Q: The target is a eukaryotic BolA-like protein: MGVSKKVVEAALQSKLNPTFLSVLDTSGGCGASFMVEIASAAFEGKRLLERHRLVNAALADEMKEIHALSVTKALTPQQWQEQAQTSKTS

The starting antibody Fv, numbered sequentially along each chain, is: VH: QVQLVQSGAEVKKPGASVKVSCKASGYTSANDGIHWVRQAPGQRLEWMGDIEIFPGKSGYNQKFKGRVTITRDTSASTAYMELSSLRSEDTAVYYCARGDVYGIQSWGQGTLVTVSS VL: DIVMTQSPLSLPVTPGEPASISCRSRQSLVDRYGLITLAWYLQKPGQSPQLLIYKVSNRFSGVPDRFSGSGSGTDFTLKISRVEAEDVGVYYCFQYPDDVGTFGGGTKLEIK

In silico complex, binder last:
Amino acid sequence: MGVSKKVVEAALQSKLNPTFLSVLDTSGGCGASFMVEIASAAFEGKRLLERHRLVNAALADEMKEIHALSVTKALTPQQWQEQAQTSKTS
Amino acid sequence: QVQLVQSGAEVKKPGASVKVSCKASGYTSANDGIHWVRQAPGQRLEWMGDIEIFPGKSGYNQKFKGRVTITRDTSASTAYMELSSLRSEDTAVYYCARGDVYGIQSWGQGTLVTVSS
Amino acid sequence: DIVMTQSPLSLPVTPGEPASISCRSRQSLVDRYGLITLAWYLQKPGQSPQLLIYKVSNRFSGVPDRFSGSGSGTDFTLKISRVEAEDVGVYYCFQYPDDVGTFGGGTKLEIK
Repeated sequence: MGVSKKVVEAALQSKLNPTFLSVLDTSGGCGASFMVEIASAAFEGKRLLERHRLVNAALADEMKEIHALSVTKALTPQQWQEQAQTSKTS
Repeated sequence: QVQLVQSGAEVKKPGASVKVSCKASGYTSANDGIHWVRQAPGQRLEWMGDIEIFPGKSGYNQKFKGRVTITRDTSASTAYMELSSLRSEDTAVYYCARGDVYGIQSWGQGTLVTVSS
Repeated sequence: DIVMTQSPLSLPVTPGEPASISCRSRQSLVDRYGLITLAWYLQKPGQSPQLLIYKVSNRFSGVPDRFSGSGSGTDFTLKISRVEAEDVGVYYCFQYPDDVGTFGGGTKLEIK
């Protein structure tokens, strides 16, 4: 029942080779819900919905056991750096 | 927290073009897009298109393809929608709105565009 | 080319009673990509639309828990457990598959 955070991290690392990855279990440790922030060159040239599709595809096997997945950031490495600069100036 | 302020009402003649601006203030996320939605008097909401904050790519409702251009100026935190070859049926309130791929969370006040001869 | 059909078109409700609004698509919105973007909006008289529900069933911040969404495949429902006077307006379902947004035709909720 559920999937460990480490399994989710490994799948995303393996398939998307992120330069930044944050996976948070939002189900109190039950492995049923996750929030993902990810930066990957695999997102270059792609619109936001397609980026979310890539994340879901990378987790296709894990999604059989996950009840909810929230991808709150799906950015290229350059976009990740740019949003960090904007946050500093606020 | 995000506020969207649109440019003021416009009166145009058929065949002209209109360009509506939408300025975002407050905190904004790079992982959002700006949508344009119109509503003719007494009619339902109609999605026109959008533009992503990054990388700035646009998408359009095929009904308006060829007549609508959506752009943005990231340094001014402003998006624009330009509609050309105006017709009387283009009379509507035009909204800009900001959100992610799952939901549009912040809406501008709307801009009335009236097309009359 | 997705068509969103809402029913009913007009929904008069006595305050305190439940309301149910249906949204149907001609094609399934889920299985192709593992994502669903079905959302519900309320446009109160004279106002801009506001988000109520996203991803079928998630209430947006500040939305009262009397609002709930459900559904799958081609059929989706917005329910209001106890209608209040402030709920008057037009309800729209919306989806954003393949980077193209589509609104349903709207359901006007009125107090009778």

A: Every structure and outcome here comes from a model's prediction, and none from an experiment.

Q: What comes of heavy-chain F54I/P55S in CDR-H2? Phe54 rests against the target's Gln79, while Pro55 only grazes Lys46, Arg51 and Gln79.

A: Predicted affinity rises, and this becomes the parent sequence. Ile54 keeps the Gln79 contact and Ser55 stays peripheral, though heavy-chain Lys57 slips off the target's Gly45 and Arg47. Removing proline may let the loop settle differently, but neither replacement can be credited alone.

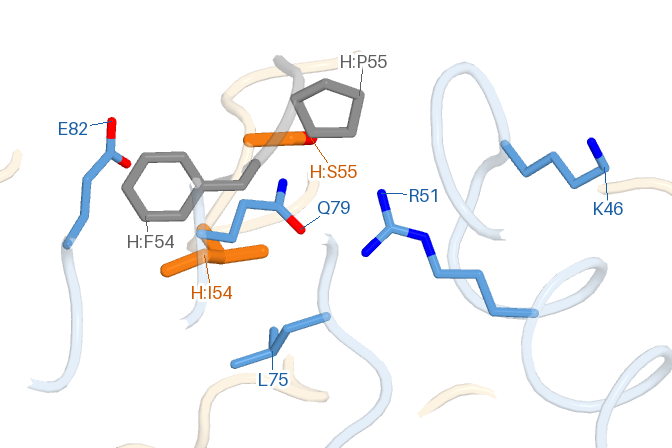
Heavy-chain F54I/P55S near the target's Lys46, Arg51 and Gln79, with old side chains gray, new ones orange and target residues blue. Throughout, dashed lines are the polar contacts of just the one model drawn; the discussion ignores those that don't recur across predictions.

Q: Heavy-chain Asp50 forms a salt bridge with the target's Arg47, and Ile54 meets Gln79. How does D50Y/I54V fare?

A: The modelled interaction gets far weaker, and the antibody cannot be placed reliably. Tyrosine adds bulk and removes a charge that complements Arg47, making it a likelier cause than the shorter valine.

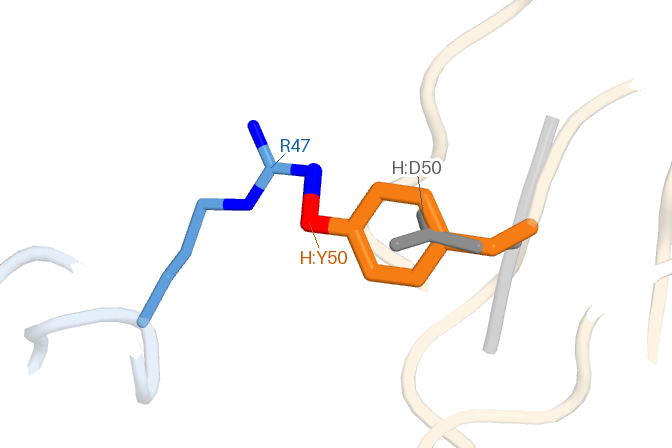
Heavy-chain D50Y beside the target's Arg47.

Q: Consider heavy-chain E52D/I54Q/V101I with light-chain L35R. Glu52 pairs with the target's Arg47 and hydrogen-bonds to the Leu48 backbone, and Ile54 touches Gln79. Val101 lies against Leu48, Leu49 and His52, and Leu35 against His52 and Arg53.

A: Computed binding goes down sharply, leaving no trustworthy pose. Aspartate may be too short to do both of glutamate's jobs, and Arg35 would bring positive charge toward the target's Arg53, but the effects cannot be separated.

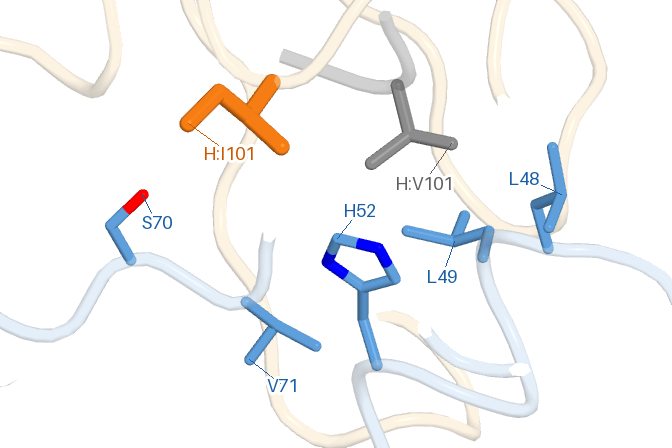
Heavy-chain V101I near the target's Leu48, Leu49 and His52, with the variant laid onto the parent's pose.

Q: What about heavy-chain A30L/I54Y/K57D with light-chain Y96L? Ile54 contacts the target's Gln79, while Ala30 only skims Leu48 and Leu75, Lys57 the Gly45–Arg47 loop, and Tyr96 Arg47 and Leu49.

A: Predicted affinity falls. Tyr54 hydrogen-bonds to the target's Gln79 backbone and Glu82, and Asp57's backbone bonds to Arg47, while the leucines contribute little. However, heavy-chain Asn31 loses its bond to the Val71 backbone, and light-chain Asp99 stops resting on Arg47. These losses may outweigh the new bonds.

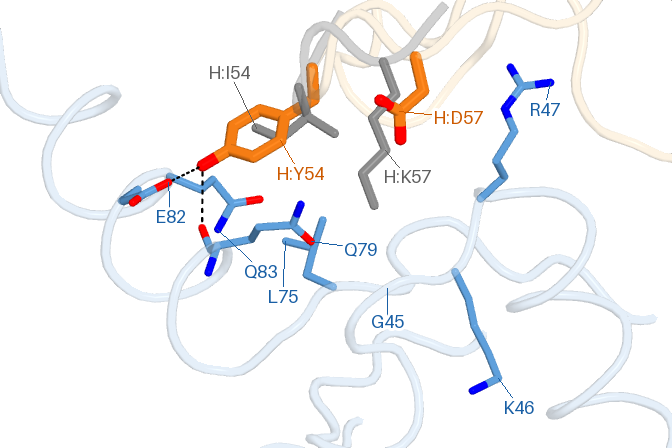
Heavy-chain I54Y/K57D with the target's Arg47, Gln79 and Glu82.

Q: Light-chain Asp31 forms a salt bridge with the target's Arg53, and Tyr33 leans on Arg53 and Ala57. Light-chain Tyr96 and heavy-chain Gly59 brush Arg47. What follows from heavy-chain G59L with light-chain D31W/Y33F/Y96F?

A: Computed binding stays about level, and the parent sequence is retained. Leu59 meets the target's Arg47 and Trp31 lies on Arg53, while both phenylalanines make only faint contact. Arg53 loses its bridges to light-chain Asp31 and Asp98, but Arg47 gains one to Asp99, so the changes plausibly cancel.

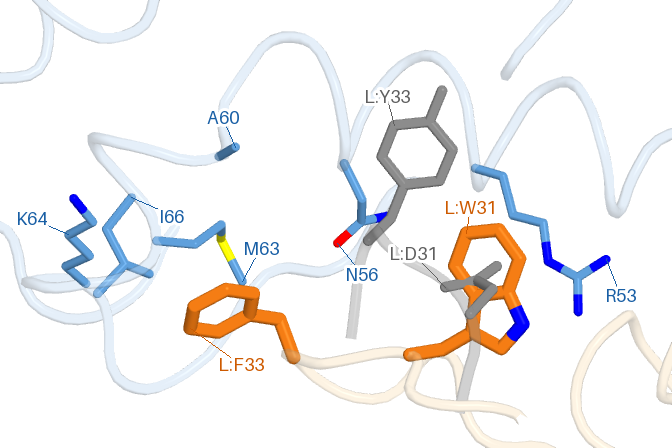
Light-chain D31W/Y33F near the target's Arg53, Asn56 and Ala60, with the parent laid onto the new pose.

Q: How about heavy-chain D32G with light-chain L35F? Asp32 hardly reaches the target's Leu48, whereas Leu35 sits against His52 and Arg53.

A: Predicted affinity falls steeply, and the complex has no dependable arrangement. A rigid ring may crowd the target's helix where leucine fits, or glycine may loosen CDR-H1.

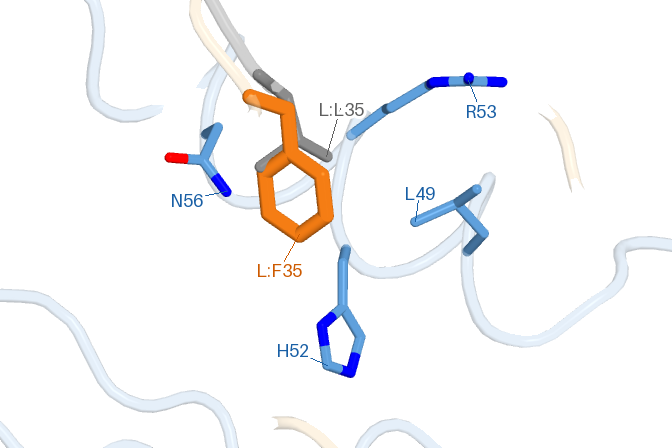
Light-chain L35F facing the target's Leu49, His52, Arg53 and Asn56.

Q: Light-chain Tyr96, in CDR-L3, lies at the fringe of the target's Arg47 and Leu49. What does Y96R do alone?

A: The modelled interaction gets stronger, and Arg96 joins the parent sequence. It sits near the target's Arg47, a like charge, so its own contact does not explain the gain. The benefit may be indirect: heavy-chain Asn31 now hydrogen-bonds to His52, the heavy-chain Lys57 backbone to Arg47, and the light-chain Pro97 backbone to Arg53, although light-chain Asp98 loses its Arg53 bridge.

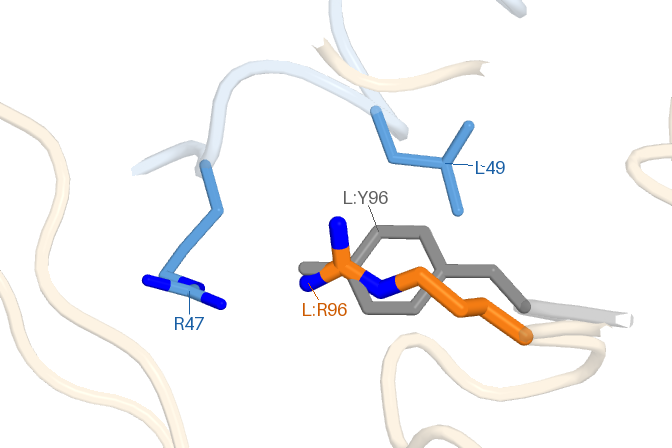
Light-chain Y96R near the target's Arg47 and Leu49.

Q: Heavy-chain Asn31 bonds to the target's His52 and the backbone of Val71 and Thr72, and Ile54 now rests on Leu75. What happens with N31S/I54Q?

A: Computed binding goes down. Ser31 makes none of those bonds, and Gln54 only grazes the target's Leu75 and Gln79. Serine probably lacks the amide's reach, while glutamine is a poorer partner for leucine.

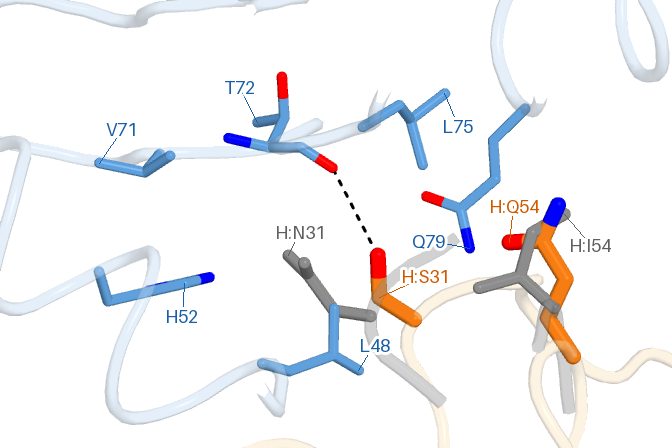
Heavy-chain N31S/I54Q with the target's His52, Val71, Thr72 and Leu75.

Q: Take heavy-chain A30Y/D50E/E52L with light-chain P97Y. Ala30 lies loosely by the target's Lys73 and Leu75, Asp50 and Glu52 both pair with Arg47, and Pro97's backbone bonds to Arg53.

A: The modelled interaction gets much weaker, with no credible placement. Leu52 can neither pair with the target's Arg47 nor keep glutamate's bond to the Leu48 backbone. That is a likely cause, though the longer Glu50 and the bulky tyrosines may contribute.

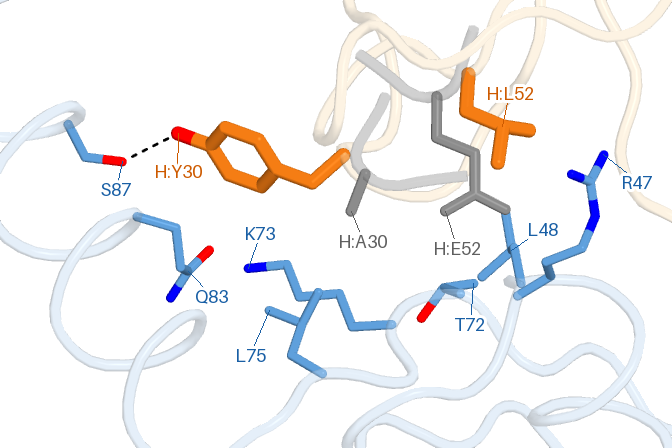
Heavy-chain A30Y/E52L near the target's Arg47, Leu48, Lys73 and Leu75.

Q: Light-chain Arg96 is close to the target's Arg47. What is the effect of reversing its charge with R96E?

A: Predicted affinity falls a long way. Glu96 forms no bridge to the target's Arg47, instead bonding to Arg53 through its backbone. Light-chain Arg32 and Tyr33 gain contact with the target's Glu50, but light-chain Asp99 loses its Arg47 bridge and heavy-chain Asn31 its His52 bond. Another acid near Asp98 and Asp99 may rearrange CDR-L3.

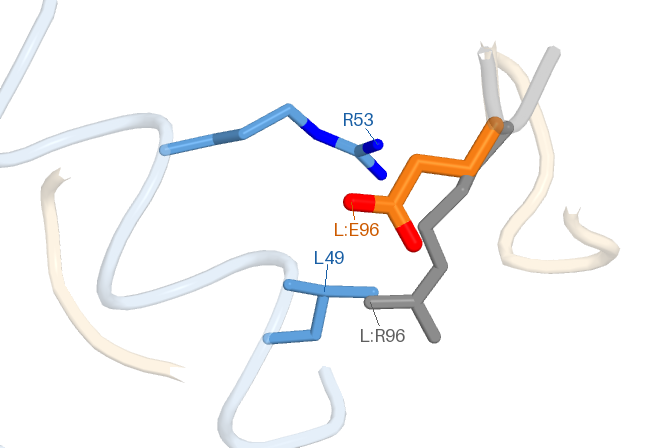
Light-chain R96E near the target's Leu49 and Arg53, with the parent laid onto the new pose.

Q: And heavy-chain S58I/V101I? Ser58 just brushes the target's Arg47, while Val101, in CDR-H3, sits against Leu48, Leu49 and His52.

A: Computed binding goes up, and both replacements carry forward. Ile101 meets the same residues, perhaps filling this largely nonpolar patch better, while Ile58 stays marginal. Heavy-chain Ala30 gains contact with the target's Lys73, and Lys57 with Gly45 and Lys46, though Tyr102 loses its His52 bond. Either replacement could be responsible.

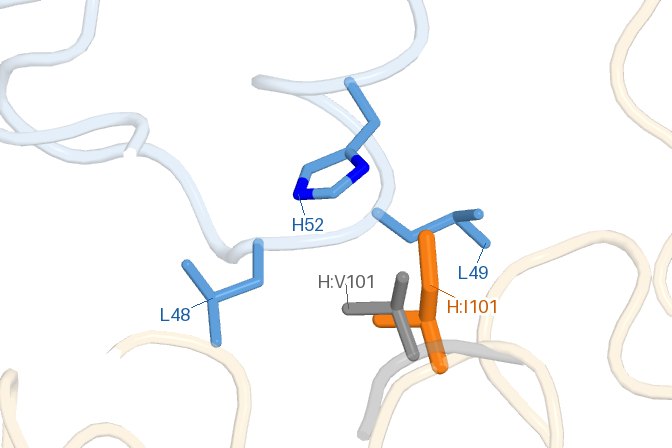
Heavy-chain V101I against the target's Leu48, Leu49 and His52.

Q: In CDR-L1, light-chain Tyr33 covers the target's Arg53 and Ala57, and Leu35 covers His52, Arg53 and Asn56. Where does Y33F/L35A lead?

A: To a weaker modelled interaction. Phe33 keeps tyrosine's contacts, but Ala35 scarcely reaches the target's Asn56. Lost leucine packing along the helix is the likelier explanation.

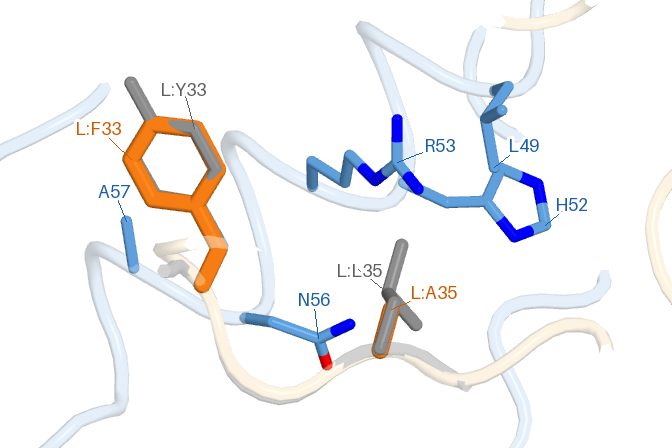
Light-chain Y33F/L35A along the target's His52, Arg53, Asn56 and Ala57.

Q: What of heavy-chain G33Q/I58T with light-chain R32E/P97Q? Gly33 and Arg32 have no lasting target contact, while Ile58 grazes the target's Arg47 and Pro97 now only grazes Arg53.

A: Predicted affinity rises, giving a new parent sequence. Gln97's backbone hydrogen-bonds to the target's Arg53, and light-chain Tyr33 takes over contact with Asn56 from Leu35. Gln33 and Thr58 touch only lightly, and Glu32 makes no steady contact. The backbone bond may help, as may a more negative charge facing this basic surface, but neither is isolated.

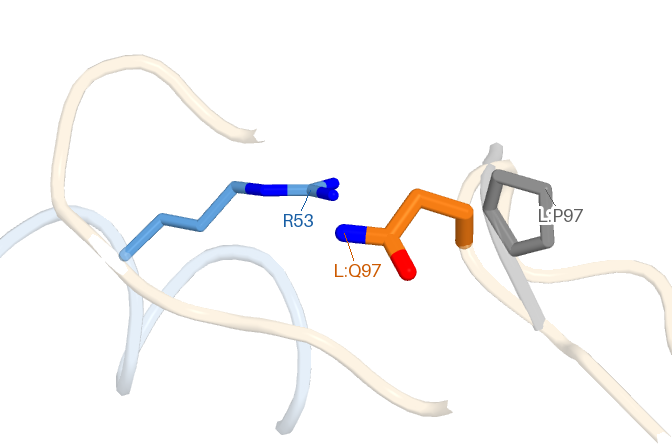
Light-chain P97Q beside the target's Arg53.

Q: Suppose heavy-chain D32G comes with light-chain D31N/Y33N/G34L. Asp31 pairs with the target's Arg53, and Tyr33 spans Asn56, Ala57 and Ala60. Asp32 and Gly34 only skim Leu48 and Asn56, respectively.

A: Computed binding goes down. Light-chain Asn33 hydrogen-bonds to the target's Asn56 and reaches Met63, and Leu34 brushes Ile66 and His67. But light-chain Asn31 lets go of Arg53, and heavy-chain Asn31 loses its His52 and Val71 bonds, which probably costs more. A pose survives with Gly32 here, hinting that L35F was the greater problem earlier.

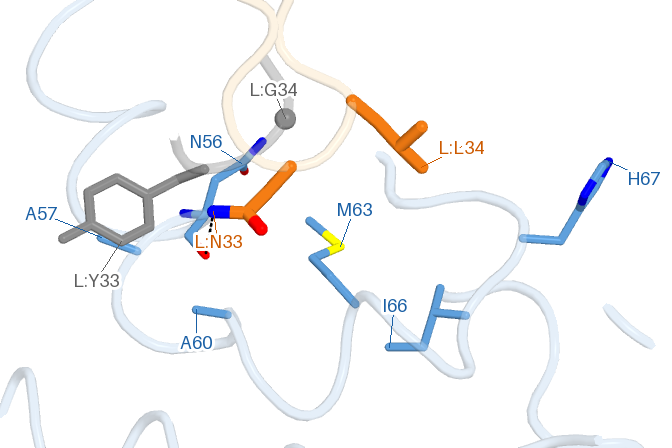
Light-chain Y33N/G34L near the target's Asn56, Ala60, Met63 and Ile66.

Q: Light-chain Gln97 bonds through its backbone to the target's Arg53, and Asp99 pairs with Arg47 while touching Leu49. How does Q97M/D99G turn out?

A: The modelled interaction gets far weaker. Met97 keeps the backbone bond, but Gly99 gives up the salt bridge and most of the Leu49 contact. Heavy-chain Lys57 also loses its bond to the target's Arg47. Removing the acid is the likely cause.

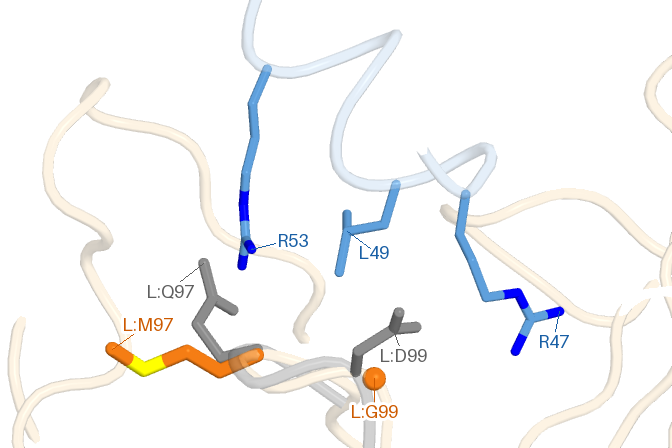
Light-chain Q97M/D99G with the target's Arg47, Leu49 and Arg53.

Q: Heavy-chain Ser55 is at the edge of the target's Gln79, and light-chain Asp99 contacts Arg47 and Leu49. What about heavy-chain S55R with light-chain D99F?

A: Predicted affinity falls heavily, and the pose becomes uncertain. Phenylalanine cannot supply the salt bridge, and Arg55 adds positive charge near an already basic loop of the target. Both could hurt.

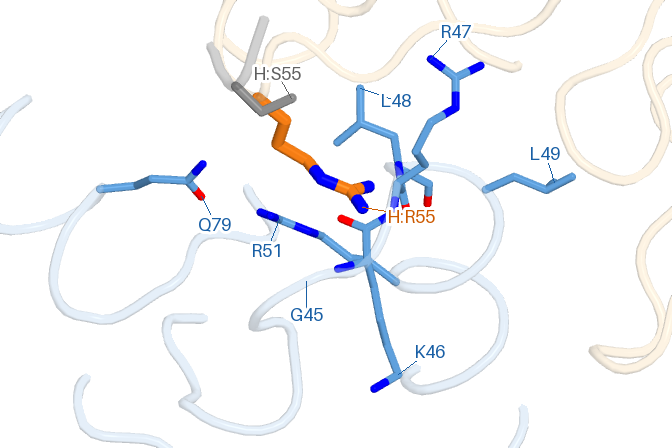
Heavy-chain S55R near the target's Lys46, Arg47, Arg51 and Gln79, with the variant laid onto the parent's pose.

Q: In the current parent sequence, light-chain Arg96 still neighbors the target's Arg47. What does R96E do here?

A: Computed binding again goes far down. Glu96 only grazes the target's Arg47 and Leu49. Heavy-chain Thr58 replaces Lys57 in bonding to Arg47, while heavy-chain Ala30 leaves Lys73 and light-chain Tyr33 loses its Asn56 bond. These scattered changes suggest that position 96 influences how the whole antibody sits.

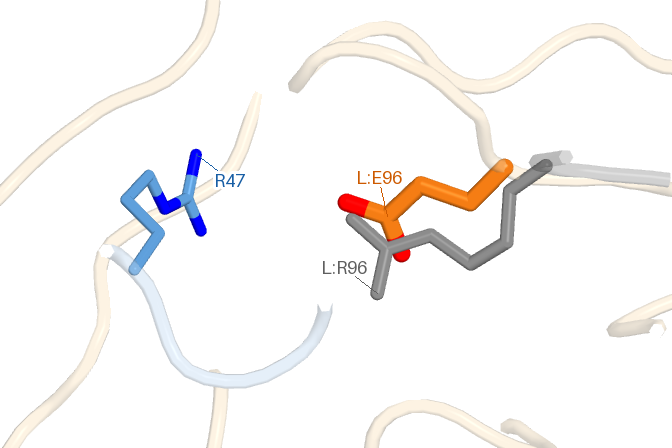
Light-chain R96E beside the target's Arg47.

Q: Heavy-chain Ile54 rests on the target's Gln79, and light-chain Thr37 has no consistent target contact. What results from heavy-chain I54L with light-chain T37I?

A: The modelled interaction gets weaker. Ile37 reaches the target's Leu49, but light-chain Leu35 loses that contact and Tyr33 comes away from Asn56. Leu54 only skims Leu75 and Gln79. The new packing seems to displace existing contacts.

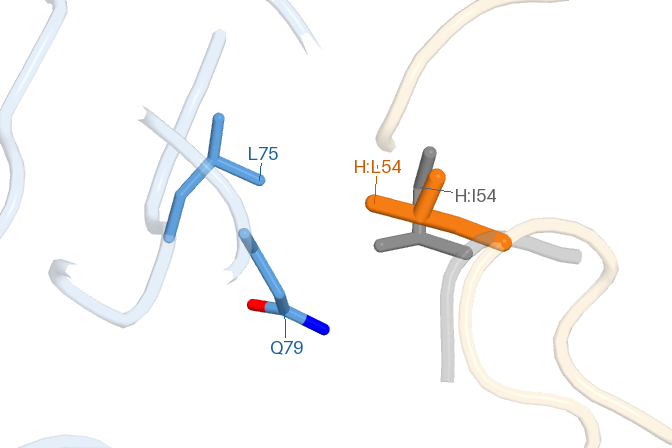
Heavy-chain I54L near the target's Leu75 and Gln79.

Q: Which design comes out best overall?

A: The one carrying heavy-chain G33Q/F54I/P55S/S58T/V101I and light-chain R32E/Y96R/P97Q. Its predicted affinity is far above the start's, and its interface is modelled with confidence.

Its sequence is: VH: QVQLVQSGAEVKKPGASVKVSCKASGYTSANDQIHWVRQAPGQRLEWMGDIEIISGKTGYNQKFKGRVTITRDTSASTAYMELSSLRSEDTAVYYCARGDIYGIQSWGQGTLVTVSS VL: DIVMTQSPLSLPVTPGEPASISCRSRQSLVDEYGLITLAWYLQKPGQSPQLLIYKVSNRFSGVPDRFSGSGSGTDFTLKISRVEAEDVGVYYCFQRQDDVGTFGGGTKLEIK

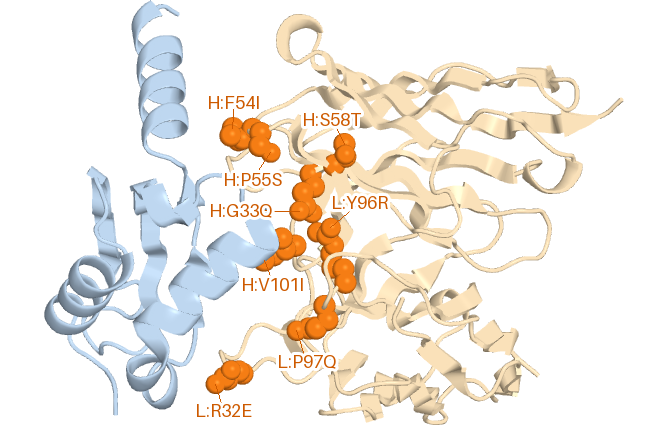
The final complex, with the target pale blue, the antibody pale orange and side chains that differ from the start as orange spheres.

Q: What does this target want from a binder?

A: The predictions favor acids around the target's Arg47, supplied by heavy-chain Asp50 and Glu52 and light-chain Asp99. Every variant altering one of them lowers computed binding greatly, though always alongside other replacements. The target's Arg53 takes light-chain Asp31 and a backbone bond from Gln97.

The target's helical patch of Leu48, Leu49 and His52 suits branched nonpolar side chains, heavy-chain Ile101 and light-chain Leu35. Around it, the predictions favor an amide at heavy-chain 31 for His52 and the Val71 backbone, isoleucine at heavy-chain 54 against Gln79, and light-chain Tyr33 along Asn56, Ala57 and Ala60.

They discourage removing the acids around Arg47, making light-chain Leu35 much smaller, bulkier or charged, and trading established contacts for peripheral ones. Charge matching also has limits: at light-chain 96, they favor arginine and strongly disfavor glutamate, despite the target's nearby Arg47.